# Mutating a minibinder against a VapC toxin

The starting design is a 78-residue minibinder that rests its second and third helices against a bacterial VapC family toxin from a type II toxin-antitoxin system.

Target: MKPVVVVDASVAIKWFVSESPDDGDTEEALDLLRAYRDDRLEFYQPPIWRAEVLAVLSRIVPDKVEQHTWKLLAFDYNEASGSALYLRAVQLSIQLGHHLFDTIYHASALSHPSATLITADEKFRIKAESLGRVLSLKRWREIYS

Starting binder: MKSSSSKALKEIVTLFARALAYANEAKKSGKKLSKASRERRKARRDRKRAIFILIFQDDMSDEEYKKLYEKHQEIKKR

Computed backbone of the complex, before any changes:
């Protein structure tokens, strides 16, 4: 069965603001997107994902964000939803002492039968590690193990 | 210069058009689940490749991006 991944903004922005191919995290993010291109994984995202990515891009590349908006609108993915998603995100926020806008991505993965959150946010990853279903961007290929 | 940008745009349009054709064939296949599944896979593959190419474009006009978005929405409608 094809792996399902959730990505947060820390990963997705690397697709749009790839300043140098020598950035190790940038190459991992590109390879993740190549796996999507090759139909070797699916994305599963919370509803706020596009807005959060665009909020970041508005700050760092305001002269290109309109172009990126069209790209993100065209980017198709399965969407996490429902009361269980939000209740779990709140539970994780309280349990981990971390804000809801990040825990909703982990909750999206946990609400799916087998999805894994891929994140470049090491502080969040460390907090969430013992609960499972989360990997650093550098180790994303472990979804195939 | 424009020929390289035009080449990427042409490739994206071709992939979306082909994805739509496969999606329509999958719909027509009806109860032939294995055929419908193969056609859905081909449609998905072509759509994902088009999106990958699109993400890395940075010299298309807003009008060109809008046209690509609208064509992608046609695929989703079916």

On binder helix 2, Ile51, Phe52, Ile55 and Phe56 cover a hydrophobic patch formed by target Phe16, Leu30, Leu33 and Phe75, while basic side chains pair with target Asp39, Glu42 and Asp76. Helix 3 lies over target Trp70.

All structures and binding outcomes here come from computation, and none has been measured. Mutations are always in the binder, and each variant is built from and compared with the reference, the best design so far.

## 1. Asp58 to Tyr, Tyr65 to Arg

Loop residue Asp58 grazes target Lys64 and Gln67, while Tyr65 on helix 3 lies against target Gln67, Trp70 and Lys71. What happens when both change?

The pair is predicted to be severely damaging, with no reliable binding mode. Arginine may be a poor substitute for a ring beside a target lysine.

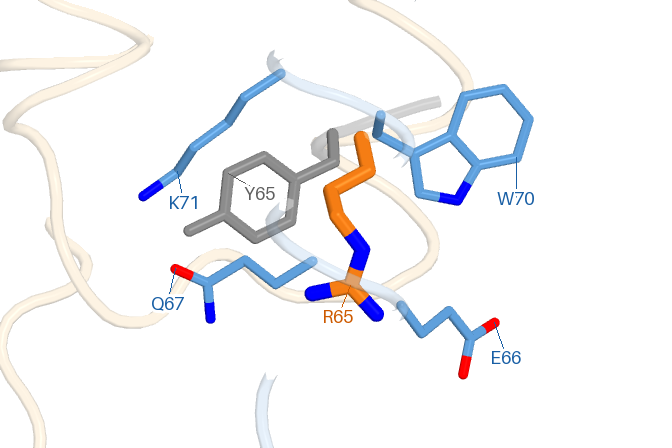
Tyr65 to Arg near target Gln67, Trp70 and Lys71, with the old side chain gray, the new one orange and target residues blue. The close-ups each come from a single predicted structure, whose polar contacts are dashed; only those that persist from model to model count as bonds in the text.

## 2. Phe52 to Leu, Asp58 to Glu

Phe52 spans target Leu30, Leu33, Arg34 and Arg37. Can leucine stand in while the lightly engaged Asp58 lengthens?

This is computed to be unfavorable. Leu52 reaches only target Leu33 and Arg37, and Glu58 stays marginal, so reduced packing is a likely cause.

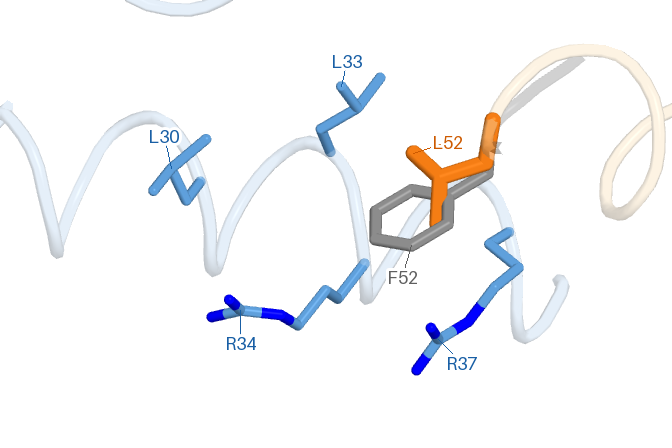
Phe52 to Leu beside target Leu30, Leu33, Arg34 and Arg37.

## 3. Lys48 to Arg, Leu54 to Met, Phe56 to Leu

Lys48 pairs with target Asp39 and Glu42, Leu54 touches target Lys71, and Phe56 covers target Leu30 and Leu33. How do three conservative mutations fare?

They are computed to be strongly favorable and become the reference. Arg48 keeps both salt bridges and adds a hydrogen bond to the backbone of target Tyr36. Leu56 retains its partners, and Met54 makes only glancing contact. Elsewhere, binder Asp58 gains a salt bridge to target Lys64. The added polar bonds may help, though no mutation is isolated.

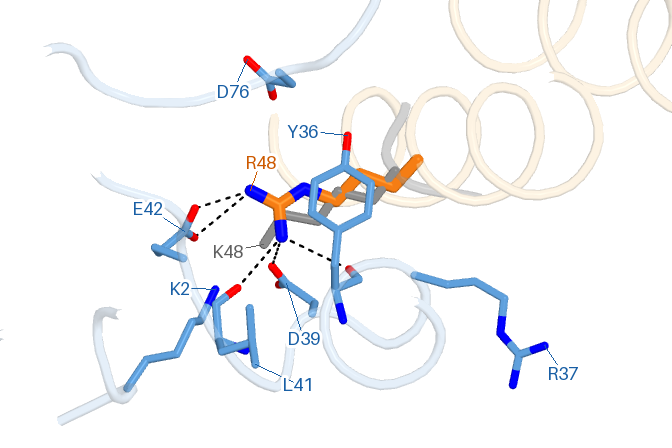
Lys48 to Arg among target Tyr36, Asp39, Leu41 and Glu42.

## 4. Ile55 to Pro, Asp62 to Tyr, Tyr65 to Phe

Ile55 sits in the hydrophobic patch, Asp62 meets target Glu66 and Gln67, and Tyr65 lies against target Trp70. What follows from replacing them?

The variant is predicted to be very damaging and cannot be placed with confidence. Proline may distort the end of helix 2 and weaken its packing.

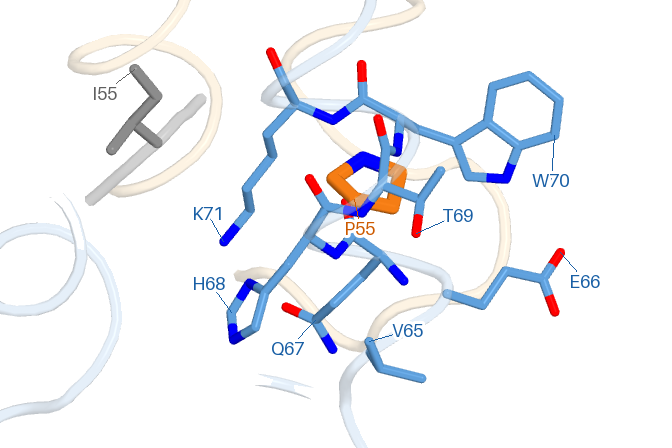
Ile55 to Pro, overlaid on the reference pose, with target Gln67, Trp70 and Lys71.

## 5. Arg44 to Phe, Asp58 to His, Tyr69 to Val

Arg44 pairs with target Asp39 and Glu42, and Asp58 with target Lys64, while Tyr69 covers target Trp70, Leu73 and Ala74. How does this trio compare?

It is computed to be unfavorable. Phe44 touches target Asp39 and His58 touches target Phe16, but their salt bridges are gone, and Val69 reaches only target Trp70. The losses probably outweigh the gains.

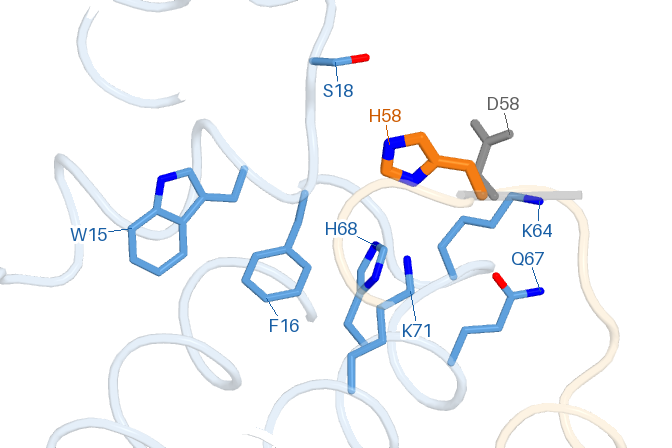
Asp58 to His near target Phe16, Lys64 and Gln67.

## 6. Arg41 to Lys, His72 to Thr

Arg41 skims target Asp39, and His72 hydrogen-bonds to the backbone of target Ala74. Does changing them matter?

The mutations are predicted to be tolerated, with no clear difference, so the reference stays. Lys41 remains peripheral. Thr72 touches target Ala74 without the hydrogen bond, a loss perhaps offset by binder Met54 settling against that alanine.

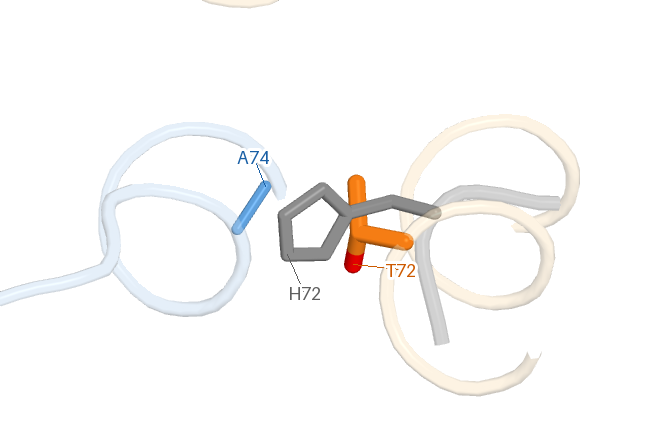
His72 to Thr beside target Ala74.

## 7. Arg44 to Leu, His72 to Asn

Arg44 bridges two target acids but also lies near target Lys2, and His72 bonds to target Ala74. What do leucine and asparagine bring?

The pair is predicted to be advantageous and becomes the reference. Leu44 has no lasting contact, Asn72 keeps the backbone hydrogen bond, and binder Met54 gains packing against target Ala74. Relief of charge repulsion may contribute, but the contacts do not clearly explain the gain.

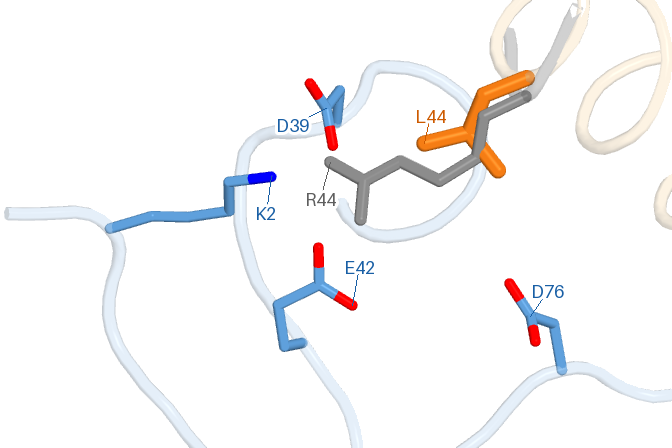
Arg44 to Leu near target Lys2, Asp39 and Glu42.

## 8. Arg47 to Glu, Ile55 to Asn

Arg47 pairs with target Asp76, and Ile55 nestles among target Phe16, Leu33 and Phe75. How do an acid and an amide fare?

They are computed to be highly unfavorable, yielding no trustworthy complex. Glu47 would face a like charge, and Asn55 would put a polar group on a greasy surface.

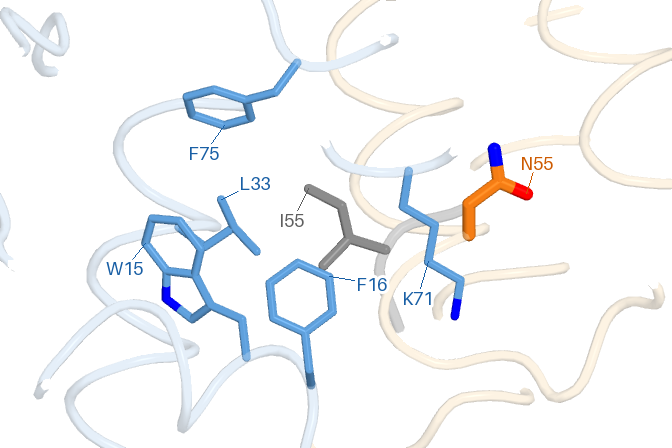
Ile55 to Asn among target Phe16, Leu33 and Phe75.

## 9. Met60 to Leu, Asp62 to Ala

Loop residue Met60 brushes target Gln67, while Asp62 bonds to that residue's backbone beside acidic target Glu66. What does replacing both do?

It is predicted to be tolerated, leaving the reference unchanged. Leu60 stays marginal, and Ala62 rests against target Glu66 and Gln67. Losing both a repulsion and a hydrogen bond may balance out.

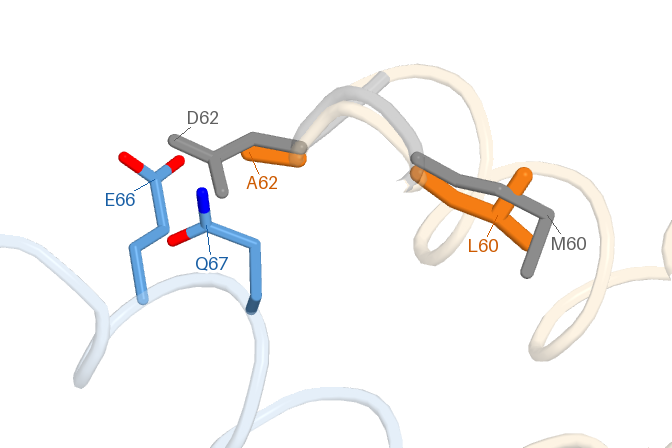
Asp62 to Ala and Met60 to Leu beside target Glu66 and Gln67.

## 10. Ile55 to Ala, Leu56 to Tyr

Ile55 occupies the hydrophobic patch, and Leu56 touches target Leu30. Can bulk shift from one to the other?

The shift is computed to be strongly unfavorable, and the binder's placement becomes uncertain. Alanine probably leaves a gap that the neighboring tyrosine cannot fill.

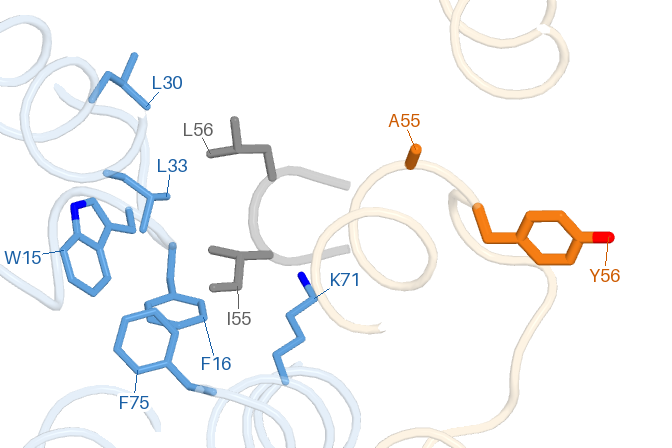
Ile55 to Ala and Leu56 to Tyr, overlaid on the reference pose, near target Phe16, Leu30, Leu33 and Phe75.

## 11. Arg48 to Asn, Asp58 to Gln

Arg48 pairs with target Asp39 and Glu42, and Asp58 with target Lys64. Can neutral amides serve?

They are predicted to be severely damaging, with no dependable interface. Amides cannot form salt bridges, so two anchors are probably lost together.

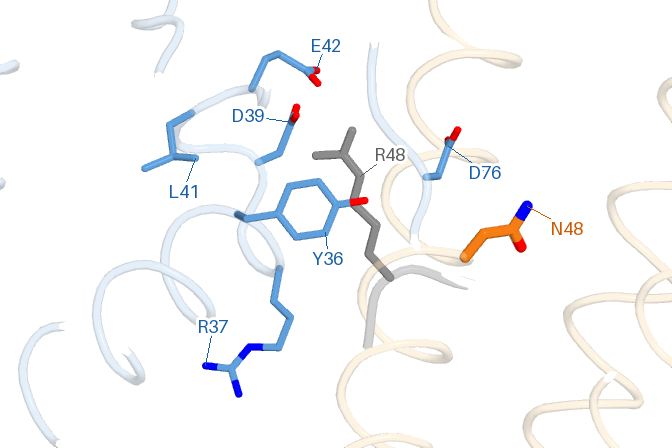
Arg48 to Asn near target Tyr36, Asp39 and Glu42.

## 12. Asp58 to Tyr, Asp59 to Thr

Asp58 holds target Lys64, while Asp59 scarcely reaches target Gln67. What if only the loop changes?

The result is computed to be very unfavorable, and no convincing complex forms. Removing two acids may cost the attraction to the target lysine.

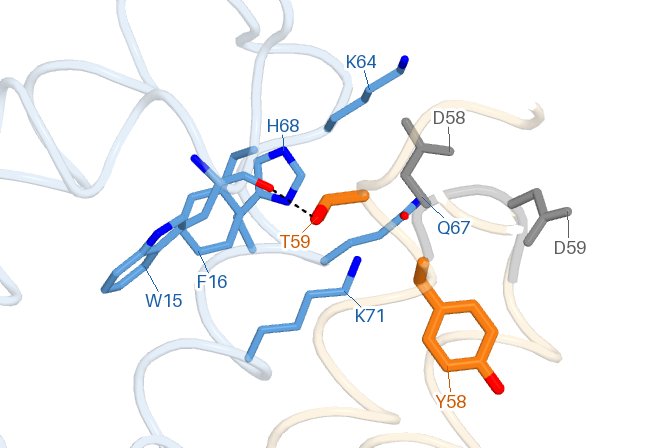
Asp58 to Tyr and Asp59 to Thr near target Phe16, Lys64 and Gln67.

## 13. Phe52 to Pro, Tyr65 to Met

Phe52 covers target Leu33, Arg34 and Arg37, and Tyr65 meets target Gln67, Trp70 and Lys71. What happens without these aromatic rings?

The variant is predicted to be damaging. Pro52 touches target Leu33, Tyr36 and Arg37, and Met65 keeps its partners, but binder Met54 loses packing and Asp58 its salt bridge. Proline may disturb helix 2.

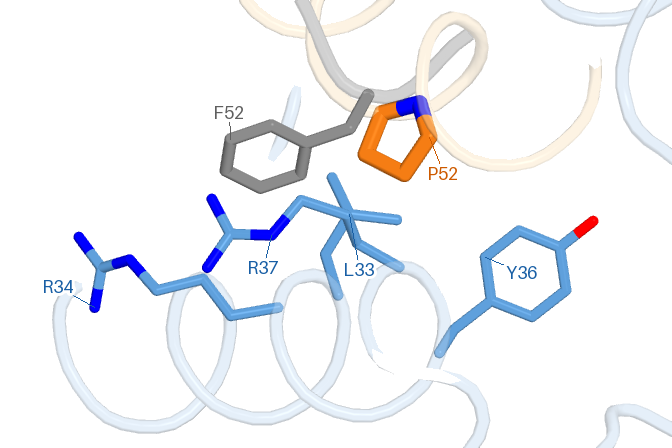
Phe52 to Pro beside target Leu33, Arg34, Tyr36 and Arg37.

## 14. Arg48 to Tyr, Tyr65 to His, Tyr69 to Trp

Arg48 engages two target acids, and both tyrosines touch target Trp70. How do three new rings fit?

They are computed to be highly unfavorable, leaving the binding mode unresolved. Tyr48 cannot supply the salt bridges, though the helix 3 mutations may also contribute.

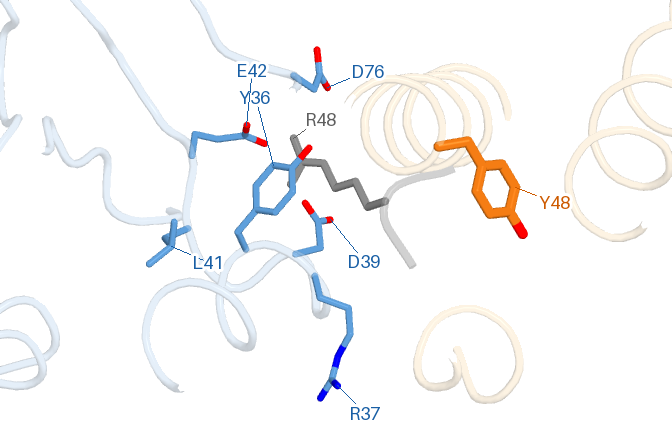
Arg48 to Tyr, overlaid on the reference pose, near target Tyr36, Asp39 and Glu42.

## 15. Arg47 to Glu, Asp58 to Arg, Asn72 to Asp

These residues bond to target Asp76, Lys64 and Ala74, respectively. What does altering their charges do?

It is predicted to be very damaging, with no reliable placement. Two salt bridges probably turn into repulsions.

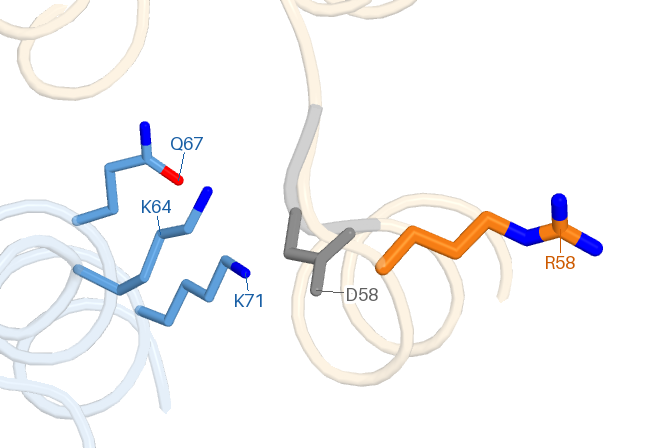
Asp58 to Arg near target Lys64, Gln67 and Lys71.

## 16. Ile55 to Asp, Tyr65 to Ser, Lys66 to Phe

Ile55 contacts the hydrophobic patch, while Tyr65 and Lys66 lean on target Trp70. How does this combination fare?

It is computed to be strongly unfavorable and gives no credible interface. Burying an acid is costly, and serine probably forfeits the ring's packing.

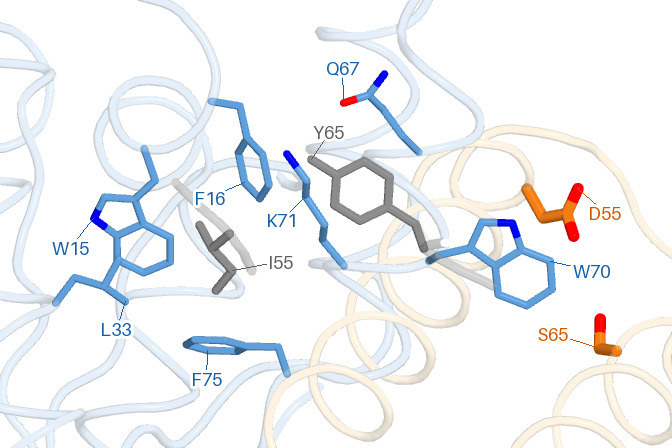
Ile55 to Asp and Tyr65 to Ser, overlaid on the reference pose, near target Phe16, Leu33, Trp70 and Phe75.

## 17. Phe52 to Asp, Tyr65 to Trp

Phe52 touches target Leu33 and two target arginines, and Tyr65 adjoins target Trp70. Do an acid and a larger ring suit these sites?

The pair is predicted to be severely damaging, without a well-defined complex. Position 52 seems to need nonpolar packing more than charge pairing, and tryptophan may crowd its site.

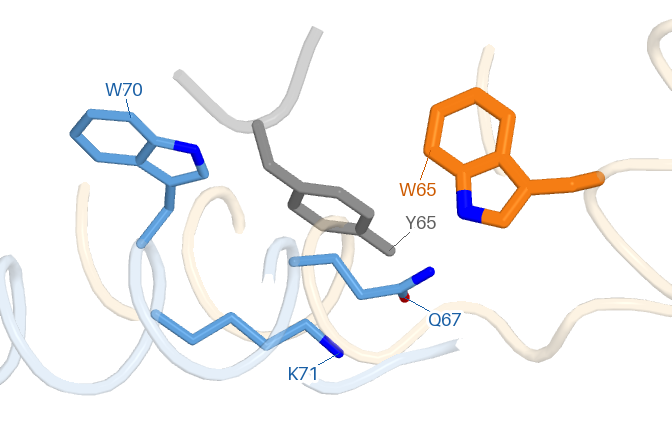
Tyr65 to Trp beside target Gln67, Trp70 and Lys71.

## 18. Met54 to Gly, Lys66 to Arg

Met54 rests against target Lys71 and Ala74, and Lys66 against target Trp70. What comes of shrinking one and enlarging the other?

This is computed to be very unfavorable, and the docking becomes uncertain. Glycine, which removes packing and loosens helices, is the likelier cause.

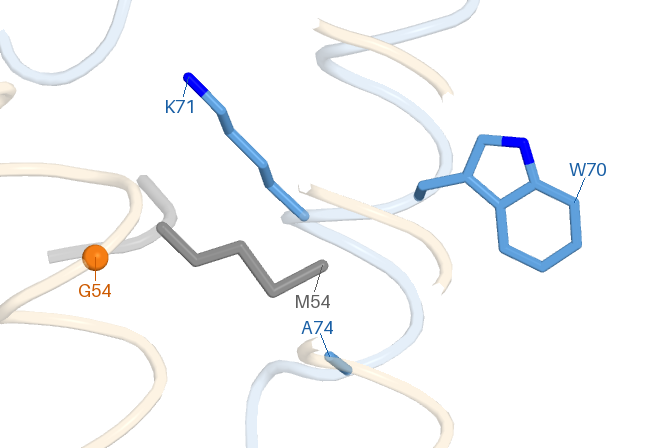
Met54 to Gly near target Trp70, Lys71 and Ala74.

## 19. Leu44 to Met, Ile51 to Tyr, Tyr65 to Phe

Leu44 has no stable partner, Ile51 touches target Phe75, and Tyr65 meets target Gln67, Trp70 and Lys71. How do their replacements compare?

They are predicted to be damaging. Met44 stays free, Phe65 keeps its partners, and Tyr51 additionally reaches target Tyr36, Ala74 and Asp76. Binder Met54 loses target Ala74, perhaps through crowding, but the contacts offer no clear explanation.

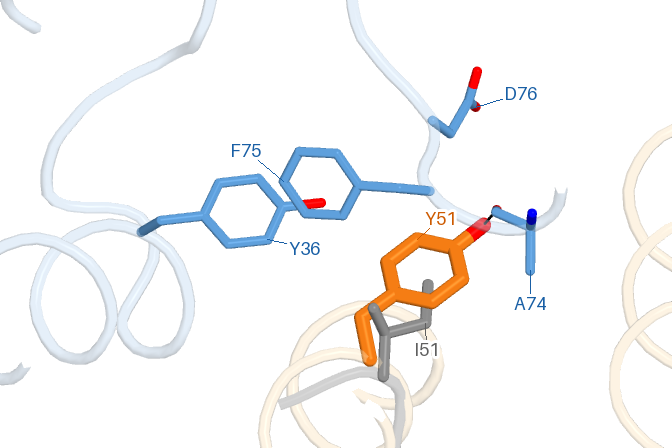
Ile51 to Tyr among target Tyr36, Ala74, Phe75 and Asp76.

## What this target wants

The best design is variant 7, computed to be far more favorable than the start. It carries Arg44 to Leu, Lys48 to Arg, Leu54 to Met, Phe56 to Leu and His72 to Asn.

Final binder: MKSSSSKALKEIVTLFARALAYANEAKKSGKKLSKASRERRKALRDRRRAIFIMILQDDMSDEEYKKLYEKNQEIKKR

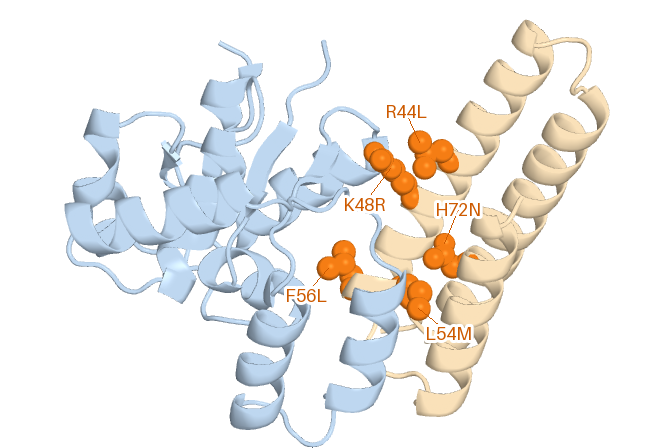
The final complex, with the target pale blue, the binder pale orange and the mutated side chains as orange spheres.

Because mutations always came in groups, preferences at single positions are inferences. The predictions favor a hydrophobic binder face of Ile51, Phe52, Ile55 and Leu56 over target Phe16, Leu30, Leu33 and Phe75, with Met54 alongside and binder Tyr65 and Tyr69 against target Trp70. Around it they favor complementary charges: Arg47 for target Asp76, Arg48 for target Asp39 and Glu42, and Asp58 for target Lys64. Binder positions 41, 44, 60, 62 and 72 appear more flexible.

The predictions disfavor small or polar residues at binder position 55, loss of the ring at 52, proline or glycine in helix 2, and neutralizing or reversing the charges at 47, 48 and 58.